# Design review: a minibinder against a Deltaproteobacteria response regulator

The starting design is a three-helix, 66-residue minibinder that lies mainly along a long helix of its target, a response regulator from a Deltaproteobacteria bacterium. Every structure and outcome here is computed, and none is measured.

Starting design: RNILRKFLRLLSTSNIEELAEAFEEFRKEFEEFFDENKDVDPEDRKEFEKVLDKFDDFFDDQLRRR

Target: MTTTTAEATILVVDDDADCRTILGHLLERSGYHTRRAASGEEAVRIALAEPIDVILLDVMMPGMDGFAVCEALHQAGKRIPIILLTARDDIDVRLEGMHRGVSEFLTKPINRIELLARVRAQLHIRDLARQLERVEGNLQALGHRTAPRS

Binder helix 1 sets L4, L8 and L11 against target I125, A129, L132, E133 and E136, while F26 reaches target L132 from helix 2. Helix 3 lays F48, V51, F55, F58 and F59 along the stretch from target A121 to L139. At the margins, binder S12 makes a backbone hydrogen bond to target S103, and binder R66 forms a salt bridge with target E104. All mutations are in the binder, and each round is compared with the incumbent, the best design so far.

## Round 1: S12Y/N15Q/F55Y

S12Y/N15Q/F55Y is predicted to weaken binding greatly. In the incumbent, S12 bonds to target S103, N15 grazes target M98 and S103, and F55 rests on target I125, L128 and L132. The variant cannot be placed reliably. A hydroxyl forced among those aliphatic side chains is a plausible cost, though the other mutations may contribute. The starting design stays.

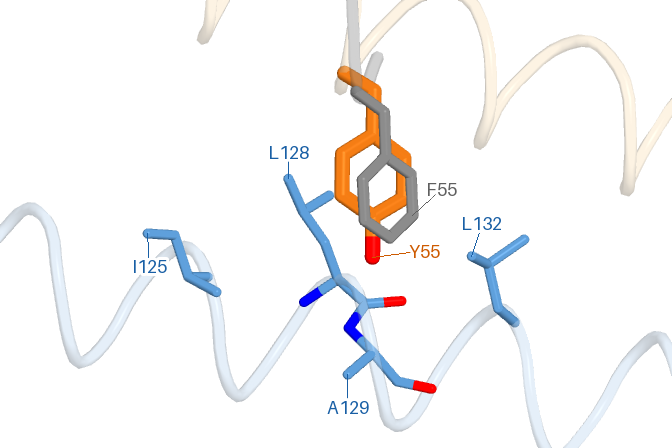
F55Y beside target I125, L128, A129 and L132, with the old side chain gray, the new one orange and target residues blue. Here and below, any dashes link polar atoms that lie close in one sampled model; the text counts only contacts that most of the models share.

## Round 2: E47D/F55Y

The computed outcome of E47D/F55Y is a less stable complex, and the pair is dropped. E47 only brushes target V135, and again the variant's position is uncertain. Because F55Y is common to both rounds, the likeliest reading is that the patch around target L128 prefers a wholly nonpolar ring.

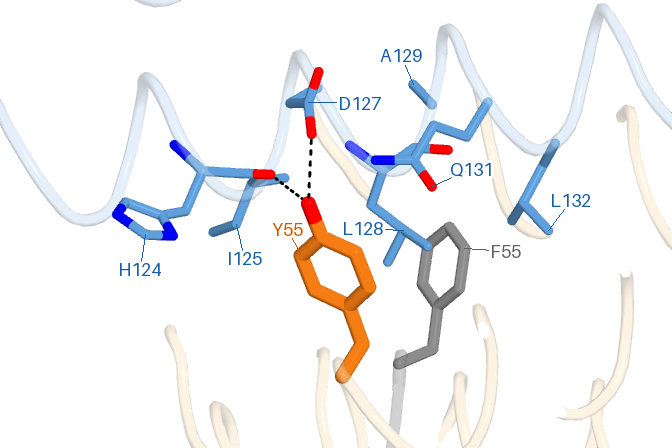
F55Y with nearby target residues, including I125, L128, Q131 and L132.

## Round 3: L19Q/E36L

With L19Q/E36L, predicted binding appears essentially unaffected. Glutamine gives up the faint contact of L19 with target I125, and position 36 has no lasting partner as either glutamate or leucine. Binder L11 also loses target A129. Both mutated sites seem peripheral in this design, and neither change is kept.

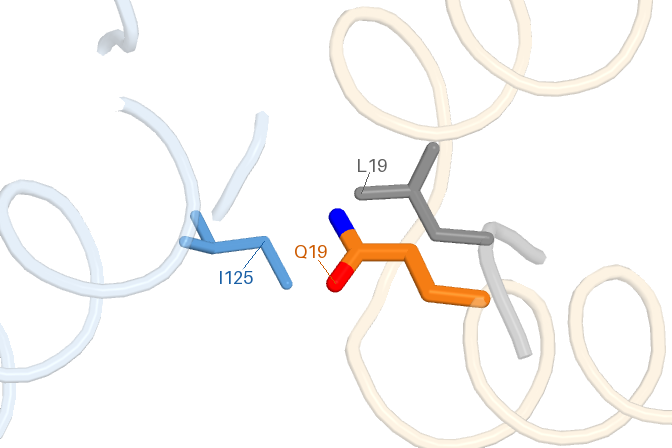
L19Q shown with target I125.

## Round 4: N37A/V51T

N37A/V51T weakens modelled binding, so the starting design remains the incumbent. N37 has no regular partner on the target, whereas V51 sits against target Q131 and L132. The variant has no dependable placement. Threonine resembles valine in shape but swaps a methyl for a hydroxyl, which probably suits the neighboring leucine poorly. An effect of N37A on its loop cannot be excluded.

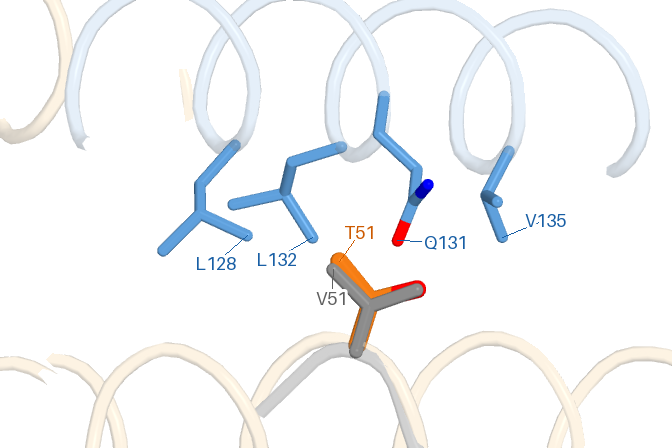
V51T beside target L128, Q131, L132 and V135.

## Round 5: L4F/T13V

The predicted result of L4F/T13V is a more stable complex, and it becomes the incumbent. F4 meets target L132 and E136, as leucine does, but offers a broader nonpolar face. V13 settles against target G101, where threonine only skims target G101 to S103. Elsewhere, binder F33 and V40 gain contact with target L139. Fuller packing may explain the gain, which cannot be assigned to either mutation alone.

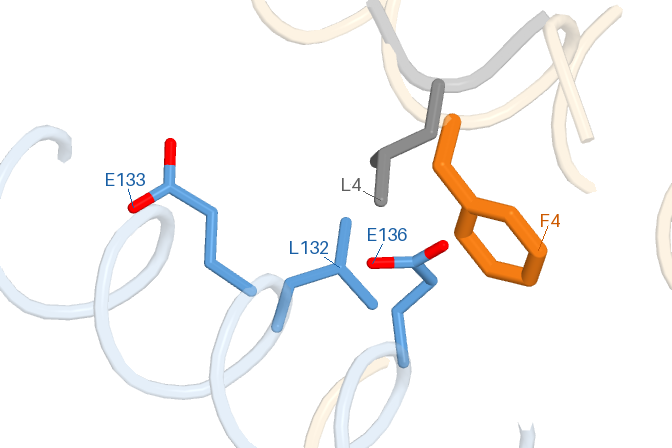
L4F with target L132, E133 and E136.

## Round 6: S12W/S14H/E18W

In the presence of S12W/S14H/E18W, computed binding appears about the same. S12 lies against target R79 and makes its backbone bond to target S103. W12 loses that bond but spreads across target R79, P81 and R126, so the changes may offset each other. H14, like the serine it replaces, scarcely reaches the target, and W18 loses a glancing contact with target M98. None of the three is carried forward.

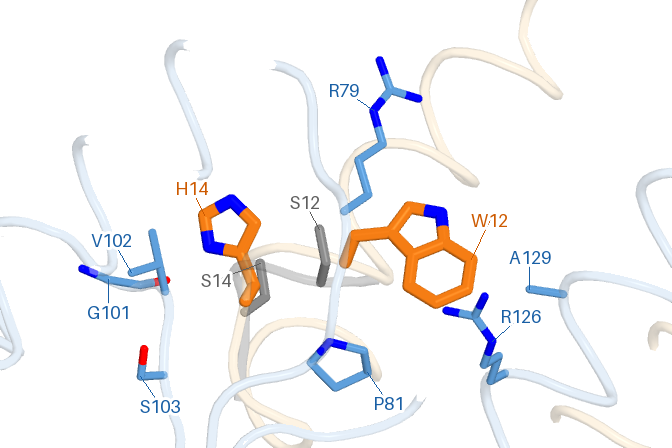
S12W and S14H with target R79, P81, V102, S103 and R126 among the residues drawn.

## Round 7: F33Y/F34D

F33Y/F34D is expected to weaken binding, and the incumbent stands. Both phenylalanines on helix 2 lean on target L139, and neither replacement holds on to the target. That leucine apparently favors nonpolar neighbors. Aspartate is also a poor helix former and could unsettle the binder itself.

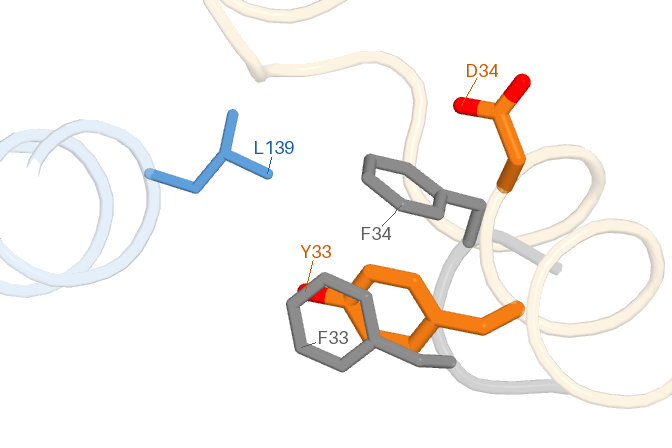
F33Y and F34D shown with target L139.

## Round 8: F4Y/I16K

The modelled outcome of F4Y/I16K is a much less stable complex, and both mutations are discarded. In the incumbent, F4 covers target L132 and E136, while I16 just reaches target E104. With no trustworthy arrangement for the variant, the cause is open. The tyrosine hydroxyl may be costly to bury, or lysine may disturb helix 2.

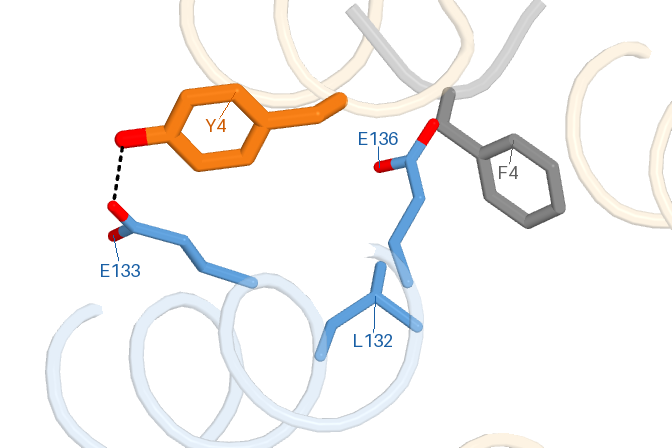
F4Y beside target L132, E133 and E136.

## Round 9: N2S/R9D/V40I

With N2S/R9D/V40I, predicted binding appears enhanced, and all three mutations enter the incumbent. Where N2 has no persistent contact, S2 hydrogen-bonds to target E136 and lies against target T146. The longer I40 keeps target L139 and adds target H144. D9 loses a backbone hydrogen bond to target R79, but removing a positive charge near that arginine may ease repulsion. Binder L8 also gains target L132, while V13 slips off target G101. Any of the three could contribute.

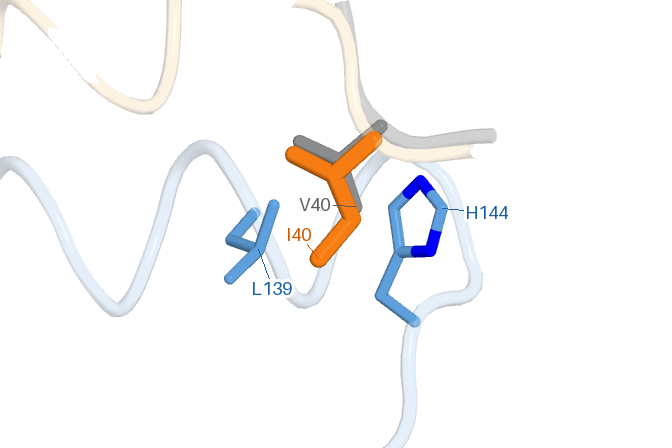
V40I with target L139 and H144.

## Round 10: L11F/F48H

L11F/F48H leaves computed binding roughly unchanged and is not adopted. F11 retains the contacts of leucine with target I125 and A129. F48 spans target L132, V135, E136 and L139, whereas the smaller, more polar H48 reaches only target V135 and L139. Binder E36 gains target R149. The full reach of F48 may be dispensable, unless the other changes compensate.

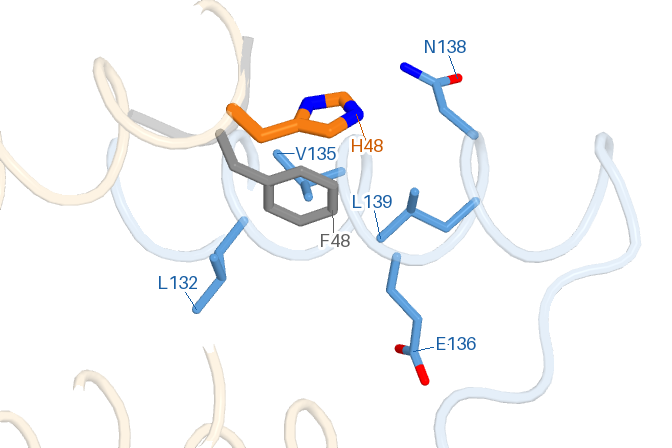
F48H beside target L132, V135, E136, N138 and L139.

## Round 11: L8V/F48Q

The predicted effect of L8V/F48Q is to destabilize the complex severely, so the incumbent holds. L8 contacts target A129, L132 and E133, and F48 approaches the same leucine from helix 3. The variant finds no convincing position. Valine is shorter and less comfortable in a helix, while glutamine brings a polar amide to a largely nonpolar surface. Either change, or both together, could undermine the packing around target L132.

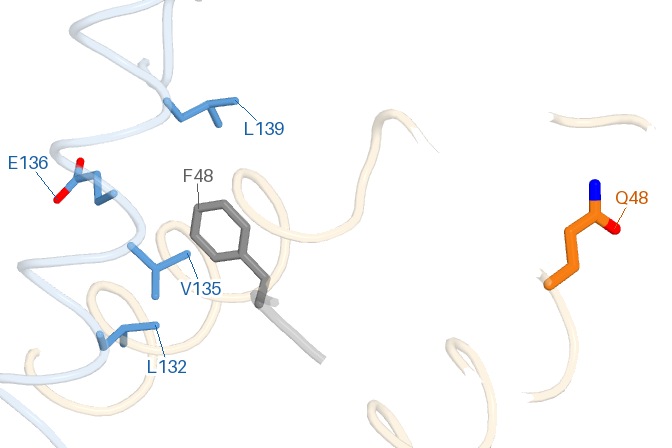
F48Q, laid onto the earlier design's pose, with target L132, V135, E136 and L139.

## Round 12: I40T/F48Y

In the presence of I40T/F48Y, modelled binding appears largely unaffected, and the incumbent is retained. Y48 keeps the same partners as phenylalanine, suggesting that this site has room for a hydroxyl. T40 lets go of target L139 and H144, and binder F33 also loses that leucine. The contacts do not explain why these losses cost so little.

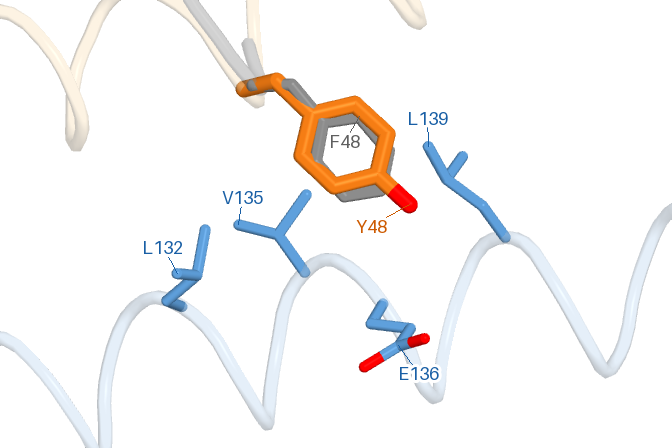
F48Y with target L132, V135, E136 and L139.

## Round 13: I3S/L11M/F33W

I3S/L11M/F33W weakens predicted binding and is set aside. S3 loses the contact of isoleucine with target P148. W33 keeps target L139 but loses target T146, while M11 preserves target I125 and A129. Helix 1 seems to shift: D9 and S12 regain their backbone bonds and F4 gains target E133, but S2 loses its bond to target E136 and L8 leaves target A129 and L132. The lost packing plausibly outweighs the gains.

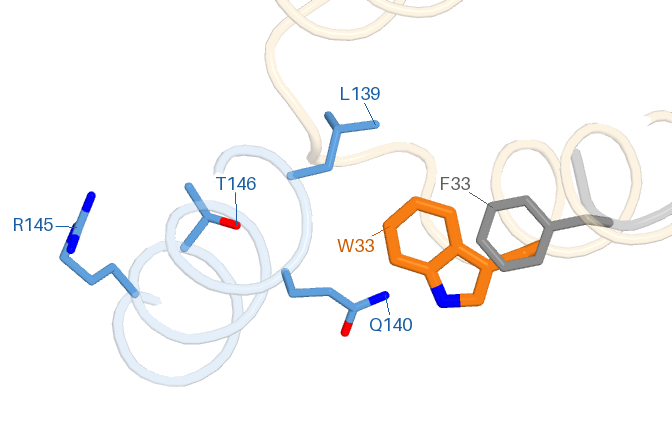
F33W beside target L139, Q140, R145 and T146.

## Round 14: F34Y/D39N

The computed outcome of F34Y/D39N is a less stable complex, and neither mutation is kept. F34 and D39 make only marginal contact with target L139 and H144 respectively, and their replacements make none that lasts. Binder F48 loses target E136, while S12 recovers its bond to target S103. These small changes explain the result poorly, so an effect within the binder is possible.

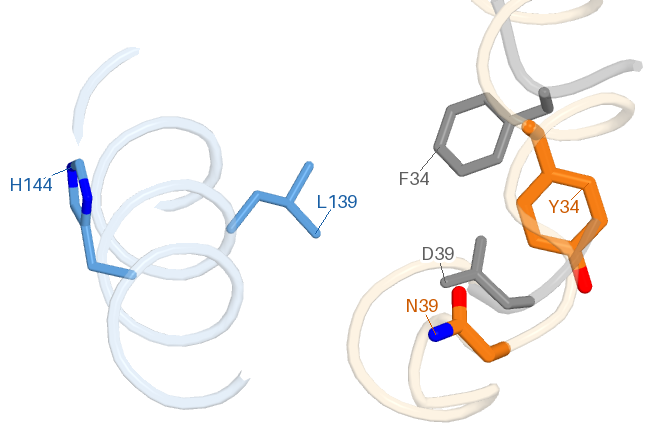
D39N and F34Y with target L139 and H144.

## Round 15: I16K/V51L

With I16K/V51L, predicted binding appears much the same, and the incumbent stays. K16 turns a faint contact into a salt bridge with target E104, but the positive charge of nearby target R118 may cancel the benefit. L51 keeps target Q131 and L132, though binder F48 loses target L132 and E136, perhaps through crowding. That I16K is tolerated here points toward F4Y as the problem in round 8, although the surrounding sequence differs.

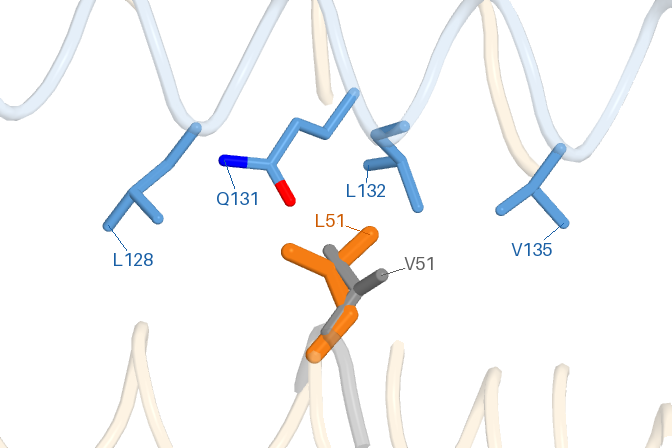
V51L beside target L128, Q131, L132 and V135.

## Round 16: S12P/F48V

S12P/F48V is predicted to strengthen binding and becomes the incumbent. P12 stays against target R79 and restores the backbone bond to target S103, while D9 regains its backbone bond to target R79. Proline may hold the loop in a suitable shape, but the same bonds appear in round 13, so they are not sufficient alone.

V48 keeps target V135 and L139 and gives up target L132 and E136. Binder V51 gains target V135 and E36 gains target R149, while I40 loses target L139. A compact side chain at 48 may let helix 3 settle differently, but neither mutation is tested separately.

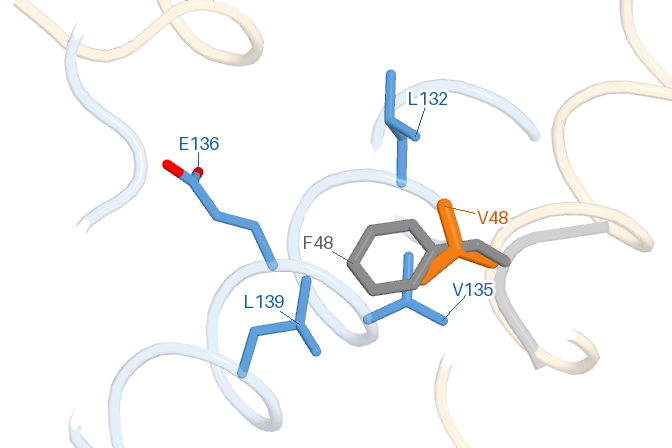
F48V with target L132, V135, E136 and L139.

## The resulting design: N2S/L4F/R9D/S12P/T13V/V40I/F48V

The best design overall combines rounds 5, 9 and 16. It is predicted to bind far better than the start, and its interface is modelled with confidence.

Final design: RSIFRKFLDLLPVSNIEELAEAFEEFRKEFEEFFDENKDIDPEDRKEVEKVLDKFDDFFDDQLRRR

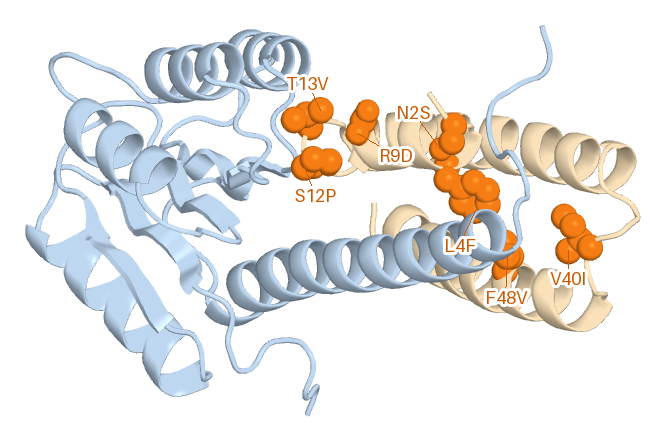
The whole final complex, with the target pale blue, the binder pale orange and side chains that differ from the start as orange spheres.

## What this target wants from a binder

The predictions favor nonpolar cover along target I125, L128, L132, V135 and L139. Binder F4, F7, L8 and L11 supply it from helix 1, F26 and F33 from helix 2, and V48, V51, F55, F58 and F59 from helix 3. Because mutations always come in groups, preferences at single positions are inferences. The favored choices are phenylalanine at 4, 33, 34 and 55, leucine at 8 and an aliphatic residue at 51. Position 48 is more permissive, with valine in the best design and histidine or tyrosine tolerated.

Around that core, the favored design has P12 beside target R79 and S103, S2 bonded to target E136, I3 against target P148 and I40 against target H144. Binder K54 hydrogen-bonds to target Q131, and binder R5, E36 and R66 form salt bridges with target E133, R149 and E104 respectively.

The predictions disfavor designs that add a hydroxyl at binder 4, 51 or 55, replace the phenylalanines at 33 or 34, or combine a shorter residue at 8 with glutamine at 48. Extra bulk around the loop after helix 1 brings no predicted gain, and neither does the variant with a lysine near both target E104 and R118.